# Editing a nanobody against a Longimicrobium TIGR03067 protein

The target, a TIGR03067 domain-containing protein from Longimicrobium: MPDRASAMLRALAGNWRLDPARPELEAVFGDVALTITPGGEVLYAMRDGSAAVELHAVVVIENGRAWMDAGGGEMSPLVLTDDGFLLMDEGEAQAAFVRAR

The starting binder, a 126-residue nanobody: QVQLQESGGGLVMTGGSLRLSCAVSGRTSAARTYAWFRQAPGKEREFVSGMILMFNLTYSADSVKDRFTISRDKTKNTVYLQMNSLKPEDTAVYYCAASGRVLGGSQPRPEQYSYWGQGTQVTVSS

Co-folded model of the target and the binder:
Amino acid sequence: MPDRASAMLRALAGNWRLDPARPELEAVFGDVALTITPGGEVLYAMRDGSAAVELHAVVVIENGRAWMDAGGGEMSPLVLTDDGFLLMDEGEAQAAFVRAR
Amino acid sequence: QVQLQESGGGLVMTGGSLRLSCAVSGRTSAARTYAWFRQAPGKEREFVSGMILMFNLTYSADSVKDRFTISRDKTKNTVYLQMNSLKPEDTAVYYCAASGRVLGGSQPRPEQYSYWGQGTQVTVSS
């Protein structure tokens, strides 16, 4: 089953931005983007004008499920939907991302 | 809505220590970043120390680096500022602030924070 985890990582890999069709997401999360490598490294970027906060996390694959582990004690569930959204839970809120170029 | 209430300010001698508390209530899951700011008379509100919950990361202004530590007790929903080796230039009103956004770095701006406490006075005497 190591091939299944690699396939999940490949499916998650890419550049992601908050869904522009849902402007309330930026109001909640800020201007957030994710870059996920095929190896499961995550760059979490929050932009504010010309400044950016860039933080690192990793994807954890366990029992066929994916999470982002940012080191804060709780991992955020990651779900890739059939229609191409990446969903990430943060407490009671859920961020929805679409692929960027 | 996140509500913030500071406590623990007071008068302390140079070289002393003080711990400020910030009780957090309301929709606490909406907060992703906490910070302490301070404002001395005639000066602009300045960043002291902050924390990003999701990443378990803290940031501090250079002027308080290695003297002040921000921390949080999740069980009590309370954010702290431990202030050691206090100097007269630390005299200010200290404010607790929160944001729904991930905010970090050494120069966060007050306008990036949506929720503020009323402040607690810290006075450091010679």

The site combined a helical stretch of the target around F29, strands carrying Y44, M46 and L55, and nearby acidic residues including E90 and E92. All three of the nanobody's CDR loops reached it. Numbering is sequential along each chain, without an antibody scheme. Every structure and binding change here was computed by a model, and none was measured.

1. I52G removed a CDR2 side chain that only grazed the target's L55. Modelled with the target, the variant was seemingly a much weaker binder. It had no reliable placement. So light a contact hardly explains that, though glycine may have loosened the loop.

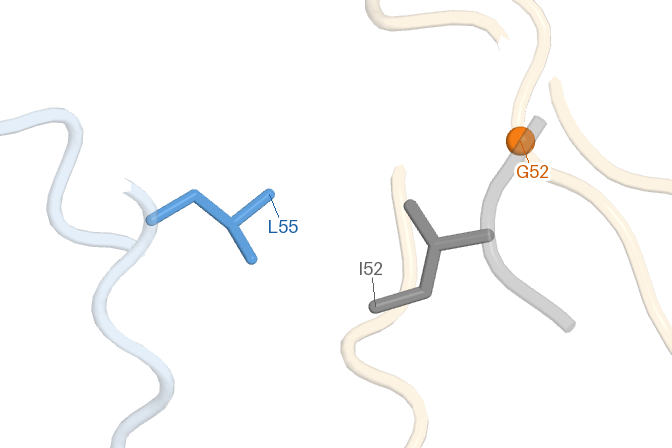
I52G near the target's L55, with the old side chain gray, the new one orange and target residues blue. In every panel, a dashed line is a polar contact in that particular model; the description keeps to bonds found in a majority of the models.

2. V102T put a hydroxyl on a CDR3 residue that rested against the target's Y44. Predicted affinity went down. The binder shifted, and T102 hydrogen-bonded to the target's E90, while contacts with the target's G30 and D48 were lost. The polar bond apparently could not replace nonpolar packing.

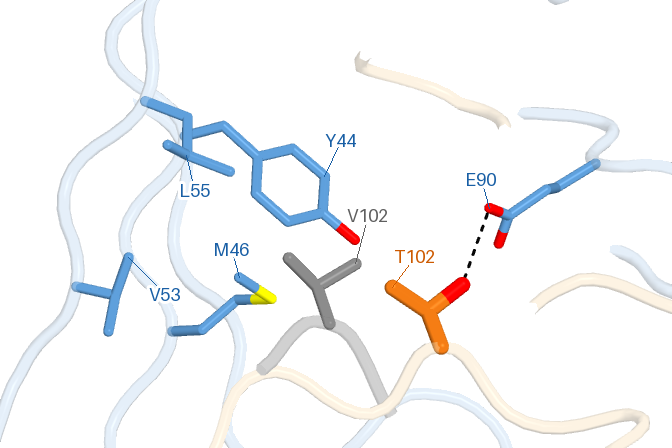
V102T with the target's Y44, M46, V53, L55 and E90.

3. R101I/L103F changed two CDR3 residues: R101 lay against the target's F29 and G30, and L103 brushed its M46. Compared with the starting design, predicted affinity was far lower. The model found no convincing arrangement, and either edit could have been responsible.

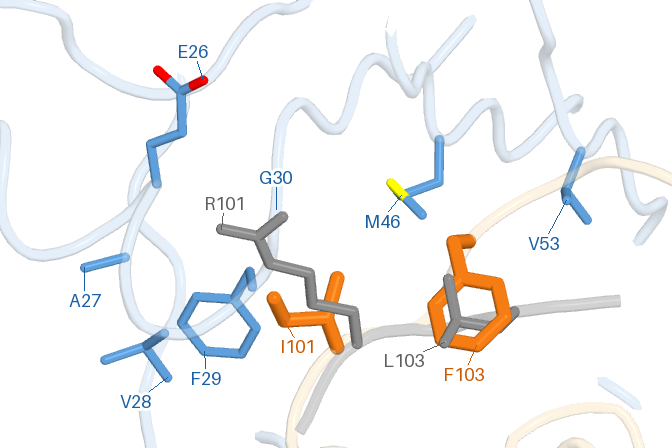
R101I/L103F overlaid on the earlier pose, near the target's F29, G30 and M46.

4. L57Y replaced a CDR2 leucine that leaned on the target's L55. The modelled variant appeared to bind more strongly and became the best design so far. Y57 covered both V53 and L55 of the target, suggesting that a broad ring suited this nonpolar strand surface. Other contacts rearranged too, with the binder's R27 gaining a salt bridge to the target's E92.

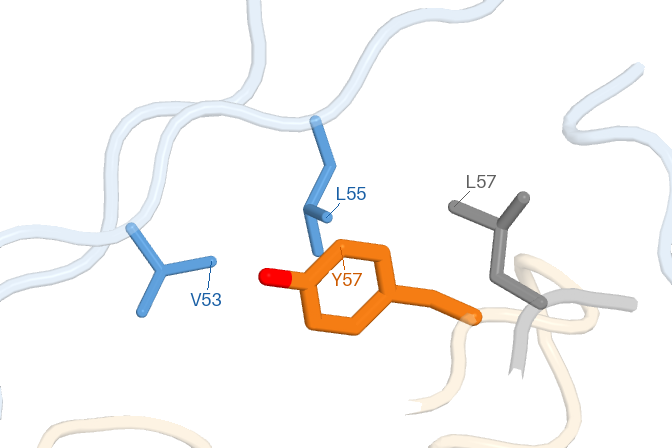
L57Y beside the target's V53 and L55.

5. V102F/Y113F made two CDR3 edits. V102 now touched the target's F29 and M46 and made a backbone hydrogen bond with its V28, while Y113 had no lasting contact. Predicted affinity went up, and both edits were carried forward. F102 kept those contacts and also reached the target's Y44 and E90, while F113 stayed clear. The ring at 102, filling a largely hydrophobic patch, was the likelier contributor, but neither edit was tested alone.

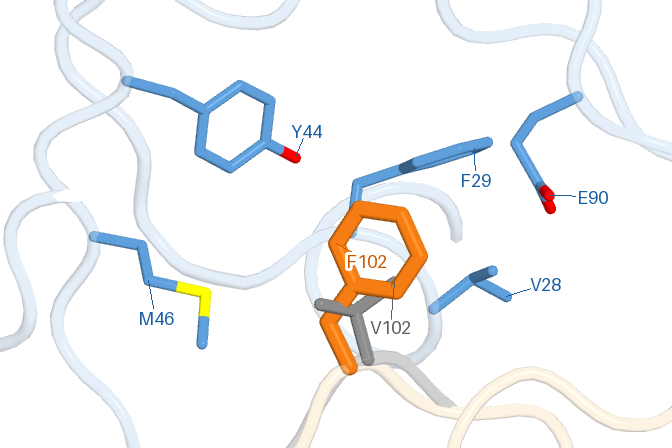
V102F with the target's V28, F29, Y44, M46 and E90.

6. F102A removed that ring from among the target's F29, Y44, M46 and E90. Against the best design so far, computed affinity was much lower. Alanine only skimmed the target's V28 and F29, and the backbone hydrogen bond disappeared. The position seemed to need nonpolar bulk to span the patch.

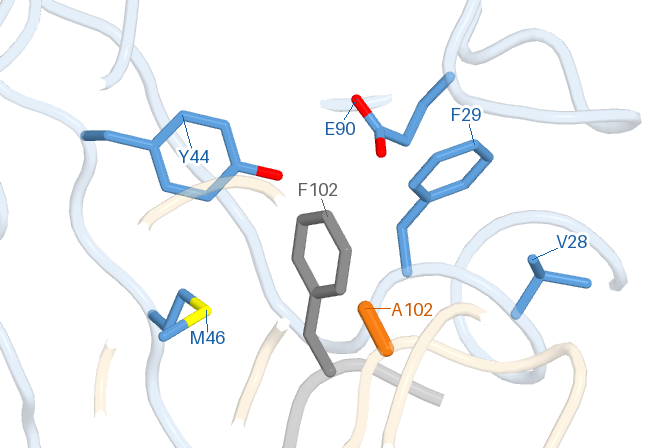
F102A with the target's V28, F29, Y44, M46 and E90.

7. I52W/F55Q edited CDR2, where I52 lightly touched the target's M46 and L55, and F55 sat against its Y44, L55 and A70. In the model, this was a far weaker binder. No dependable pose emerged. Crowding by tryptophan and loss of the phenyl ring were both plausible causes.

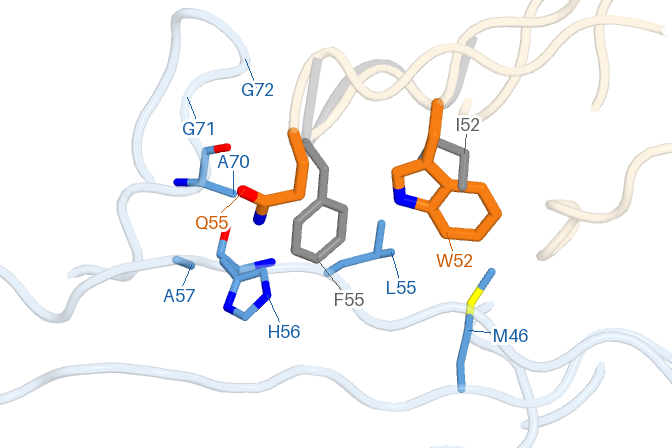
I52W/F55Q overlaid on the earlier pose, near the target's M46, L55 and A70.

8. M54S shortened a CDR2 side chain nestled among the target's M68, A70, M88 and E90, with its backbone bonded to the target's G72. Predicted affinity dropped sharply. Serine kept the backbone bond and hydrogen-bonded to E90, but the packing vanished, as did the salt bridge from the binder's R32 to E90. A short polar group probably left this methionine-lined hollow unfilled.

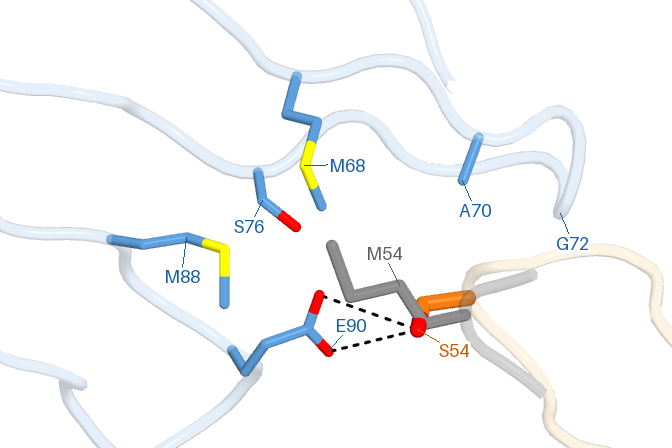
M54S with the target's M68, A70, G72, M88 and E90.

9. F55V put a smaller hydrophobic residue in place of the CDR2 ring touching the target's Y44, L55 and A70. Its predicted affinity was far below that of the best design so far. The binder took a different pose, with V55 against the target's V53. Being nonpolar was apparently insufficient without phenylalanine's size and shape.

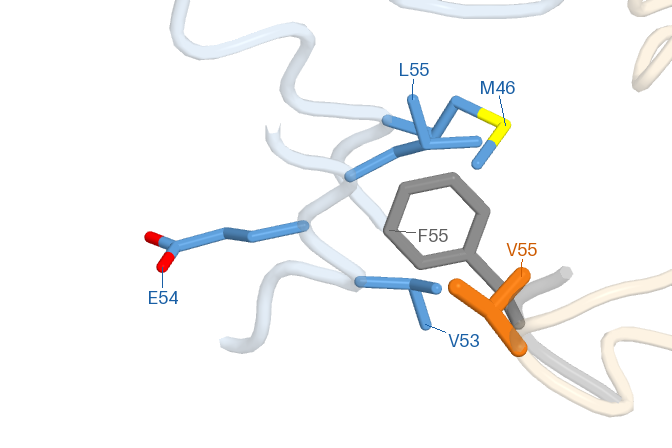
F55V near the target's V53 and L55, with the old binder overlaid on the new pose.

10. F55Y added just a hydroxyl to the same ring, next to the target's Y44, L55 and A70. The modelled variant looked like a much weaker binder. The pose again differed, with Y55 lying along the target's V53, E54 and L55 and hydrogen-bonding to the E54 backbone. The original niche may have lacked room or a partner for the hydroxyl.

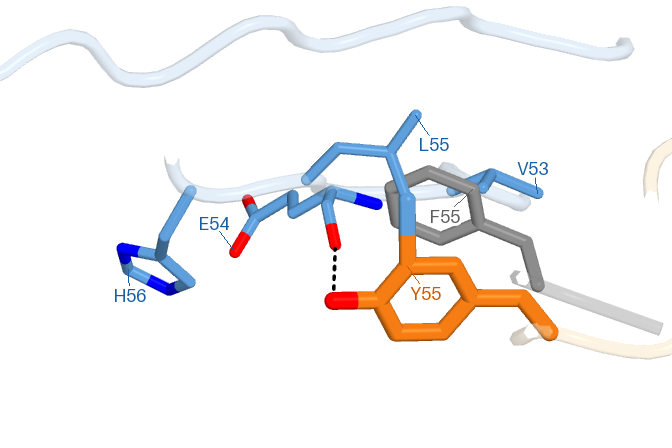
F55Y near the target's V53, E54 and L55, with the old binder overlaid on the new pose.

11. L103K placed a positive charge at a CDR3 position that had no persistent target contact. Computed affinity fell steeply. Lysine found no steady partner either, and in CDR1, S29 lost the target's E92 and R32 lost its V28. Direct contacts did not explain the result; leucine may have supported the loop's shape.

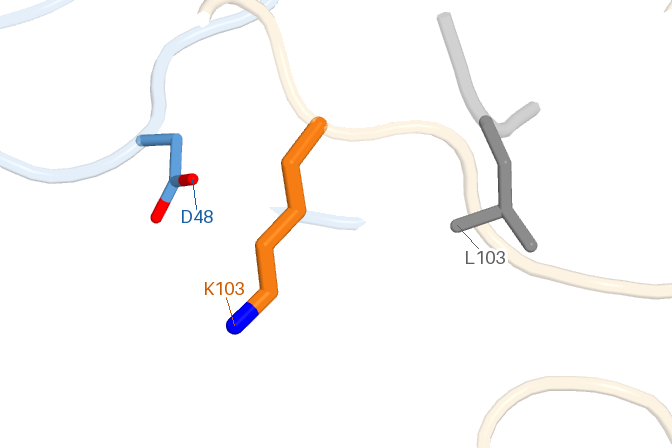
L103K near the target's D48, with the old binder overlaid on the new pose.

12. L53E/Y57F changed two CDR2 residues: L53 was at the fringe of the target's G72, and Y57 covered its V53 and L55. Relative to the best design so far, predicted affinity was much lower. The binder could not be placed reliably. A new negative charge near an acidic site was a possible cause, but its effect could not be separated from that of the missing hydroxyl.

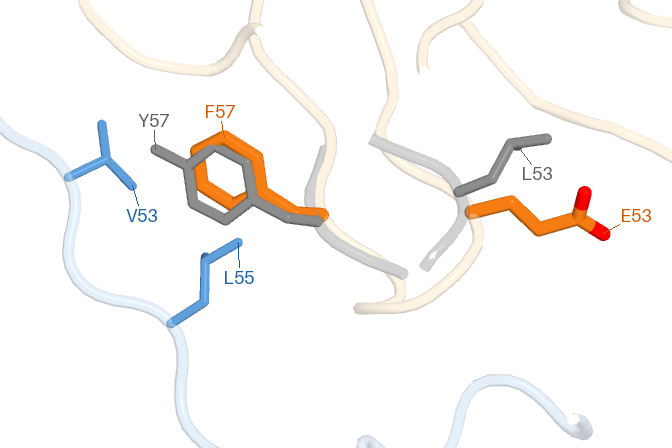
L53E/Y57F, shown with the target's V53 and L55.

13. G104N added a polar side chain where CDR3 passed lightly over the target's M46, D48 and V53. As modelled, the variant bound far more weakly. N104 touched the target's M46 and hydrogen-bonded to its F29 backbone, but the binder shifted and its R27 and S29 lost the target's E92. Satisfying the amide may have pulled the interface out of register.

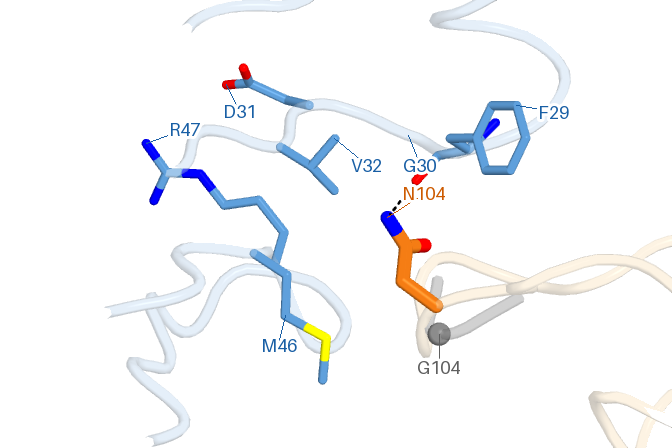
G104N near the target's F29 and M46, with the old binder overlaid on the new pose.

14. F55K swapped the CDR2 ring beside the target's Y44, L55 and A70 for a flexible, charged chain. Predicted affinity went down heavily. No trustworthy pose was found. Like the valine and tyrosine results, this suggested a niche closely matched to a plain phenyl ring.

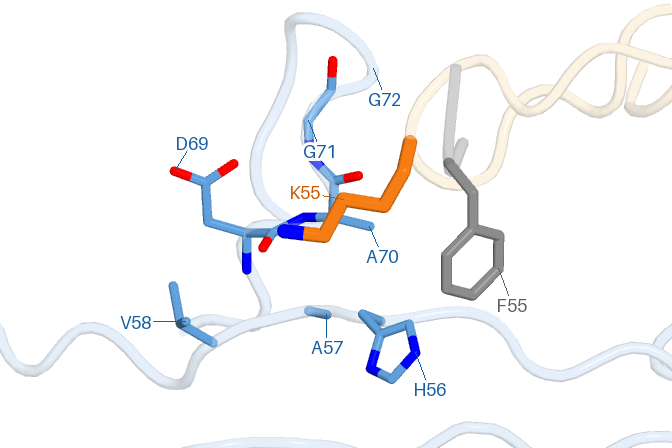
F55K overlaid on the earlier pose, near the target's H56, A70 and G72.

15. G104F put an aromatic ring on the CDR3 glycine that skirted the target's M46, D48 and V53. Predicted affinity was higher than for the best design so far, and the edit was kept. F104 spread across the target's M46, R47, D48, A51, A52 and V53, although the binder's F102 lost touch with the target's E90. The ring likely covered surface that glycine had left bare, without needing a hydrogen-bond partner as asparagine did.

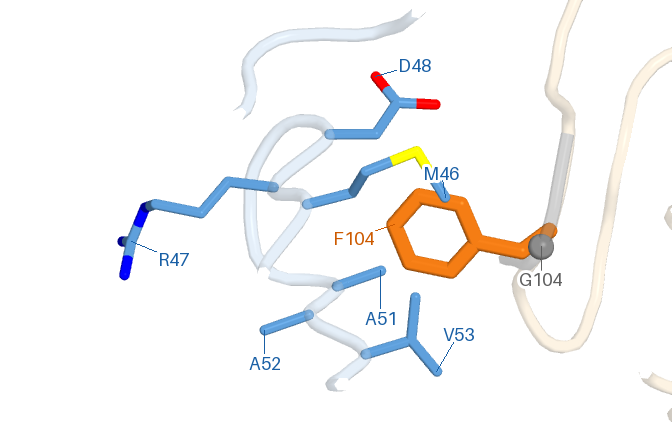
G104F with the target's M46, R47, D48, A51, A52 and V53.

16. A30S/N56E changed A30 in CDR1, which had no stable contact, and N56 in CDR2, which grazed the target's G71 and G72. The modelled variant seemed about equal as a binder and was not kept. S30 brushed the target's E92, and E56 settled against its G72. The framework's K74 traded a salt bridge with the target's E74 for a hydrogen bond to its G71 backbone, so gains and losses may have cancelled.

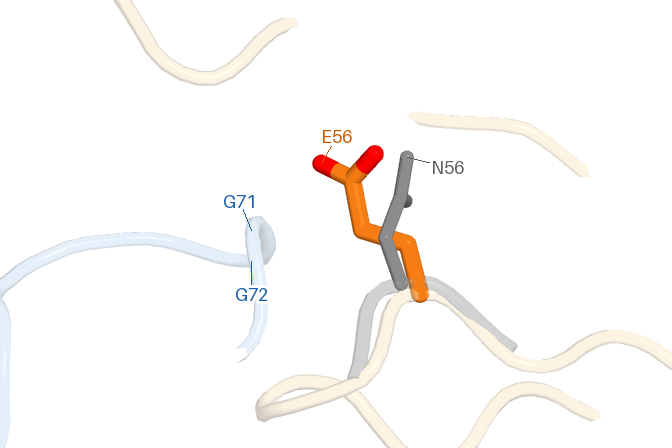
N56E beside the target's G71 and G72.

17. F104M replaced the CDR3 ring lying across the target's M46 to D48 and A51 to V53. Computed affinity declined greatly. Methionine still reached the target's M46, R47, A52 and V53 but missed D48 and A51. A slim, flexible chain probably covered this surface less well than a flat, rigid ring.

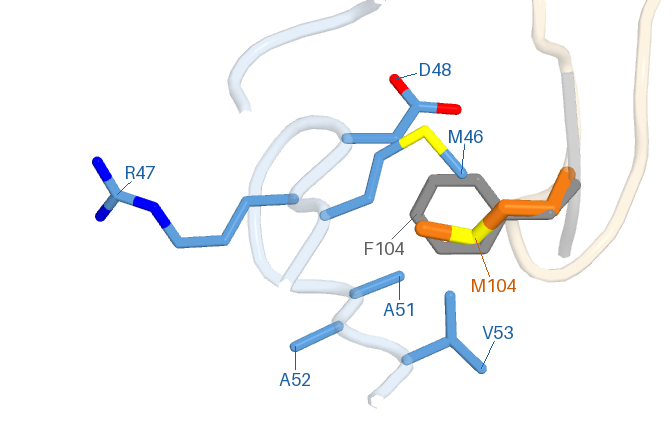
F104M with the target's M46, R47, D48, A51, A52 and V53.

18. Q107N shortened a CDR3 side chain that made no regular contact with the target. Predicted affinity was about the same as for the best design so far, which stayed in place. N107 also remained out of contact, as might be expected for a conservative swap away from the interface.

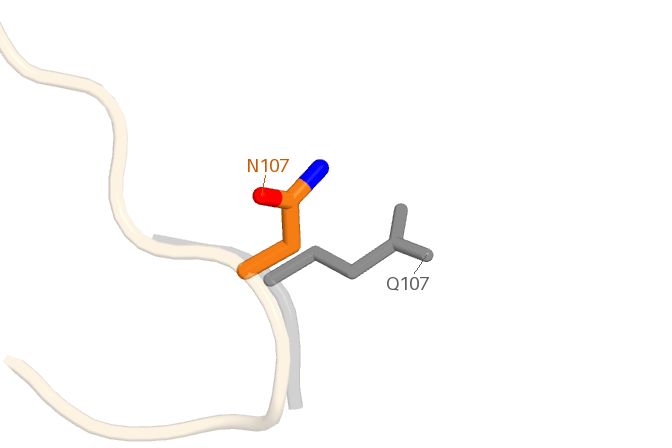
Q107N, with no target residue close enough to draw.

19. A30S, this time alone, added a hydroxyl to the CDR1 alanine that lacked a steady target contact. In the model, the variant was much the same as a binder, and it was not adopted. Serine only just reached the target's E92, probably too lightly to matter.

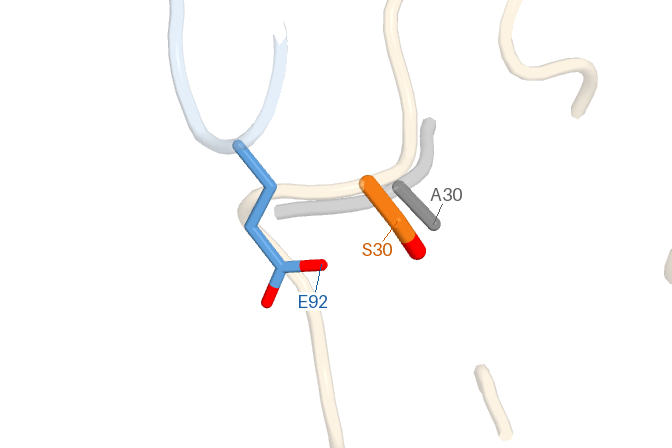
A30S near the target's E92.

The best design overall was design 15, carrying L57Y/V102F/G104F/Y113F. It had a confidently modelled interface and was predicted to bind far better than the start.

Its sequence: QVQLQESGGGLVMTGGSLRLSCAVSGRTSAARTYAWFRQAPGKEREFVSGMILMFNYTYSADSVKDRFTISRDKTKNTVYLQMNSLKPEDTAVYYCAASGRFLFGSQPRPEQFSYWGQGTQVTVSS

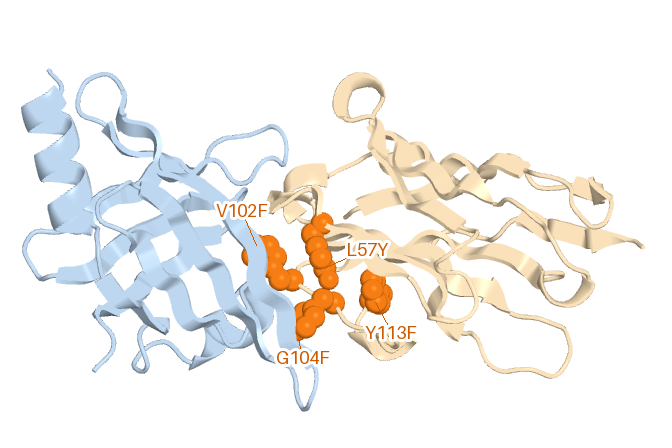
The final complex, with the target pale blue, the binder pale orange and the changed side chains as orange spheres.

For this target, the predictions favor broad aromatic cover of the nonpolar surface. In CDR3, that means F102 against the target's F29, Y44 and M46, and F104 across its M46 to D48 and A51 to V53. In CDR2, it means Y57 over the target's V53 and L55, phenylalanine specifically at 55 beside the target's Y44, L55 and A70, and a long nonpolar M54 between the target's M68 and M88. Polar contacts accompany this core: the binder's R27 and S29 meet the target's E92, R32 meets its E90, and K74 meets its E74.

The predictions argue against shrinking the core side chains or trading their packing for a hydrogen bond, as at binder positions 54, 55 and 102. They also disfavor glycine at 52 and lysine at 103, even though those positions had little direct contact. Conservative edits at 30 and 107 were tolerated but brought no predicted gain.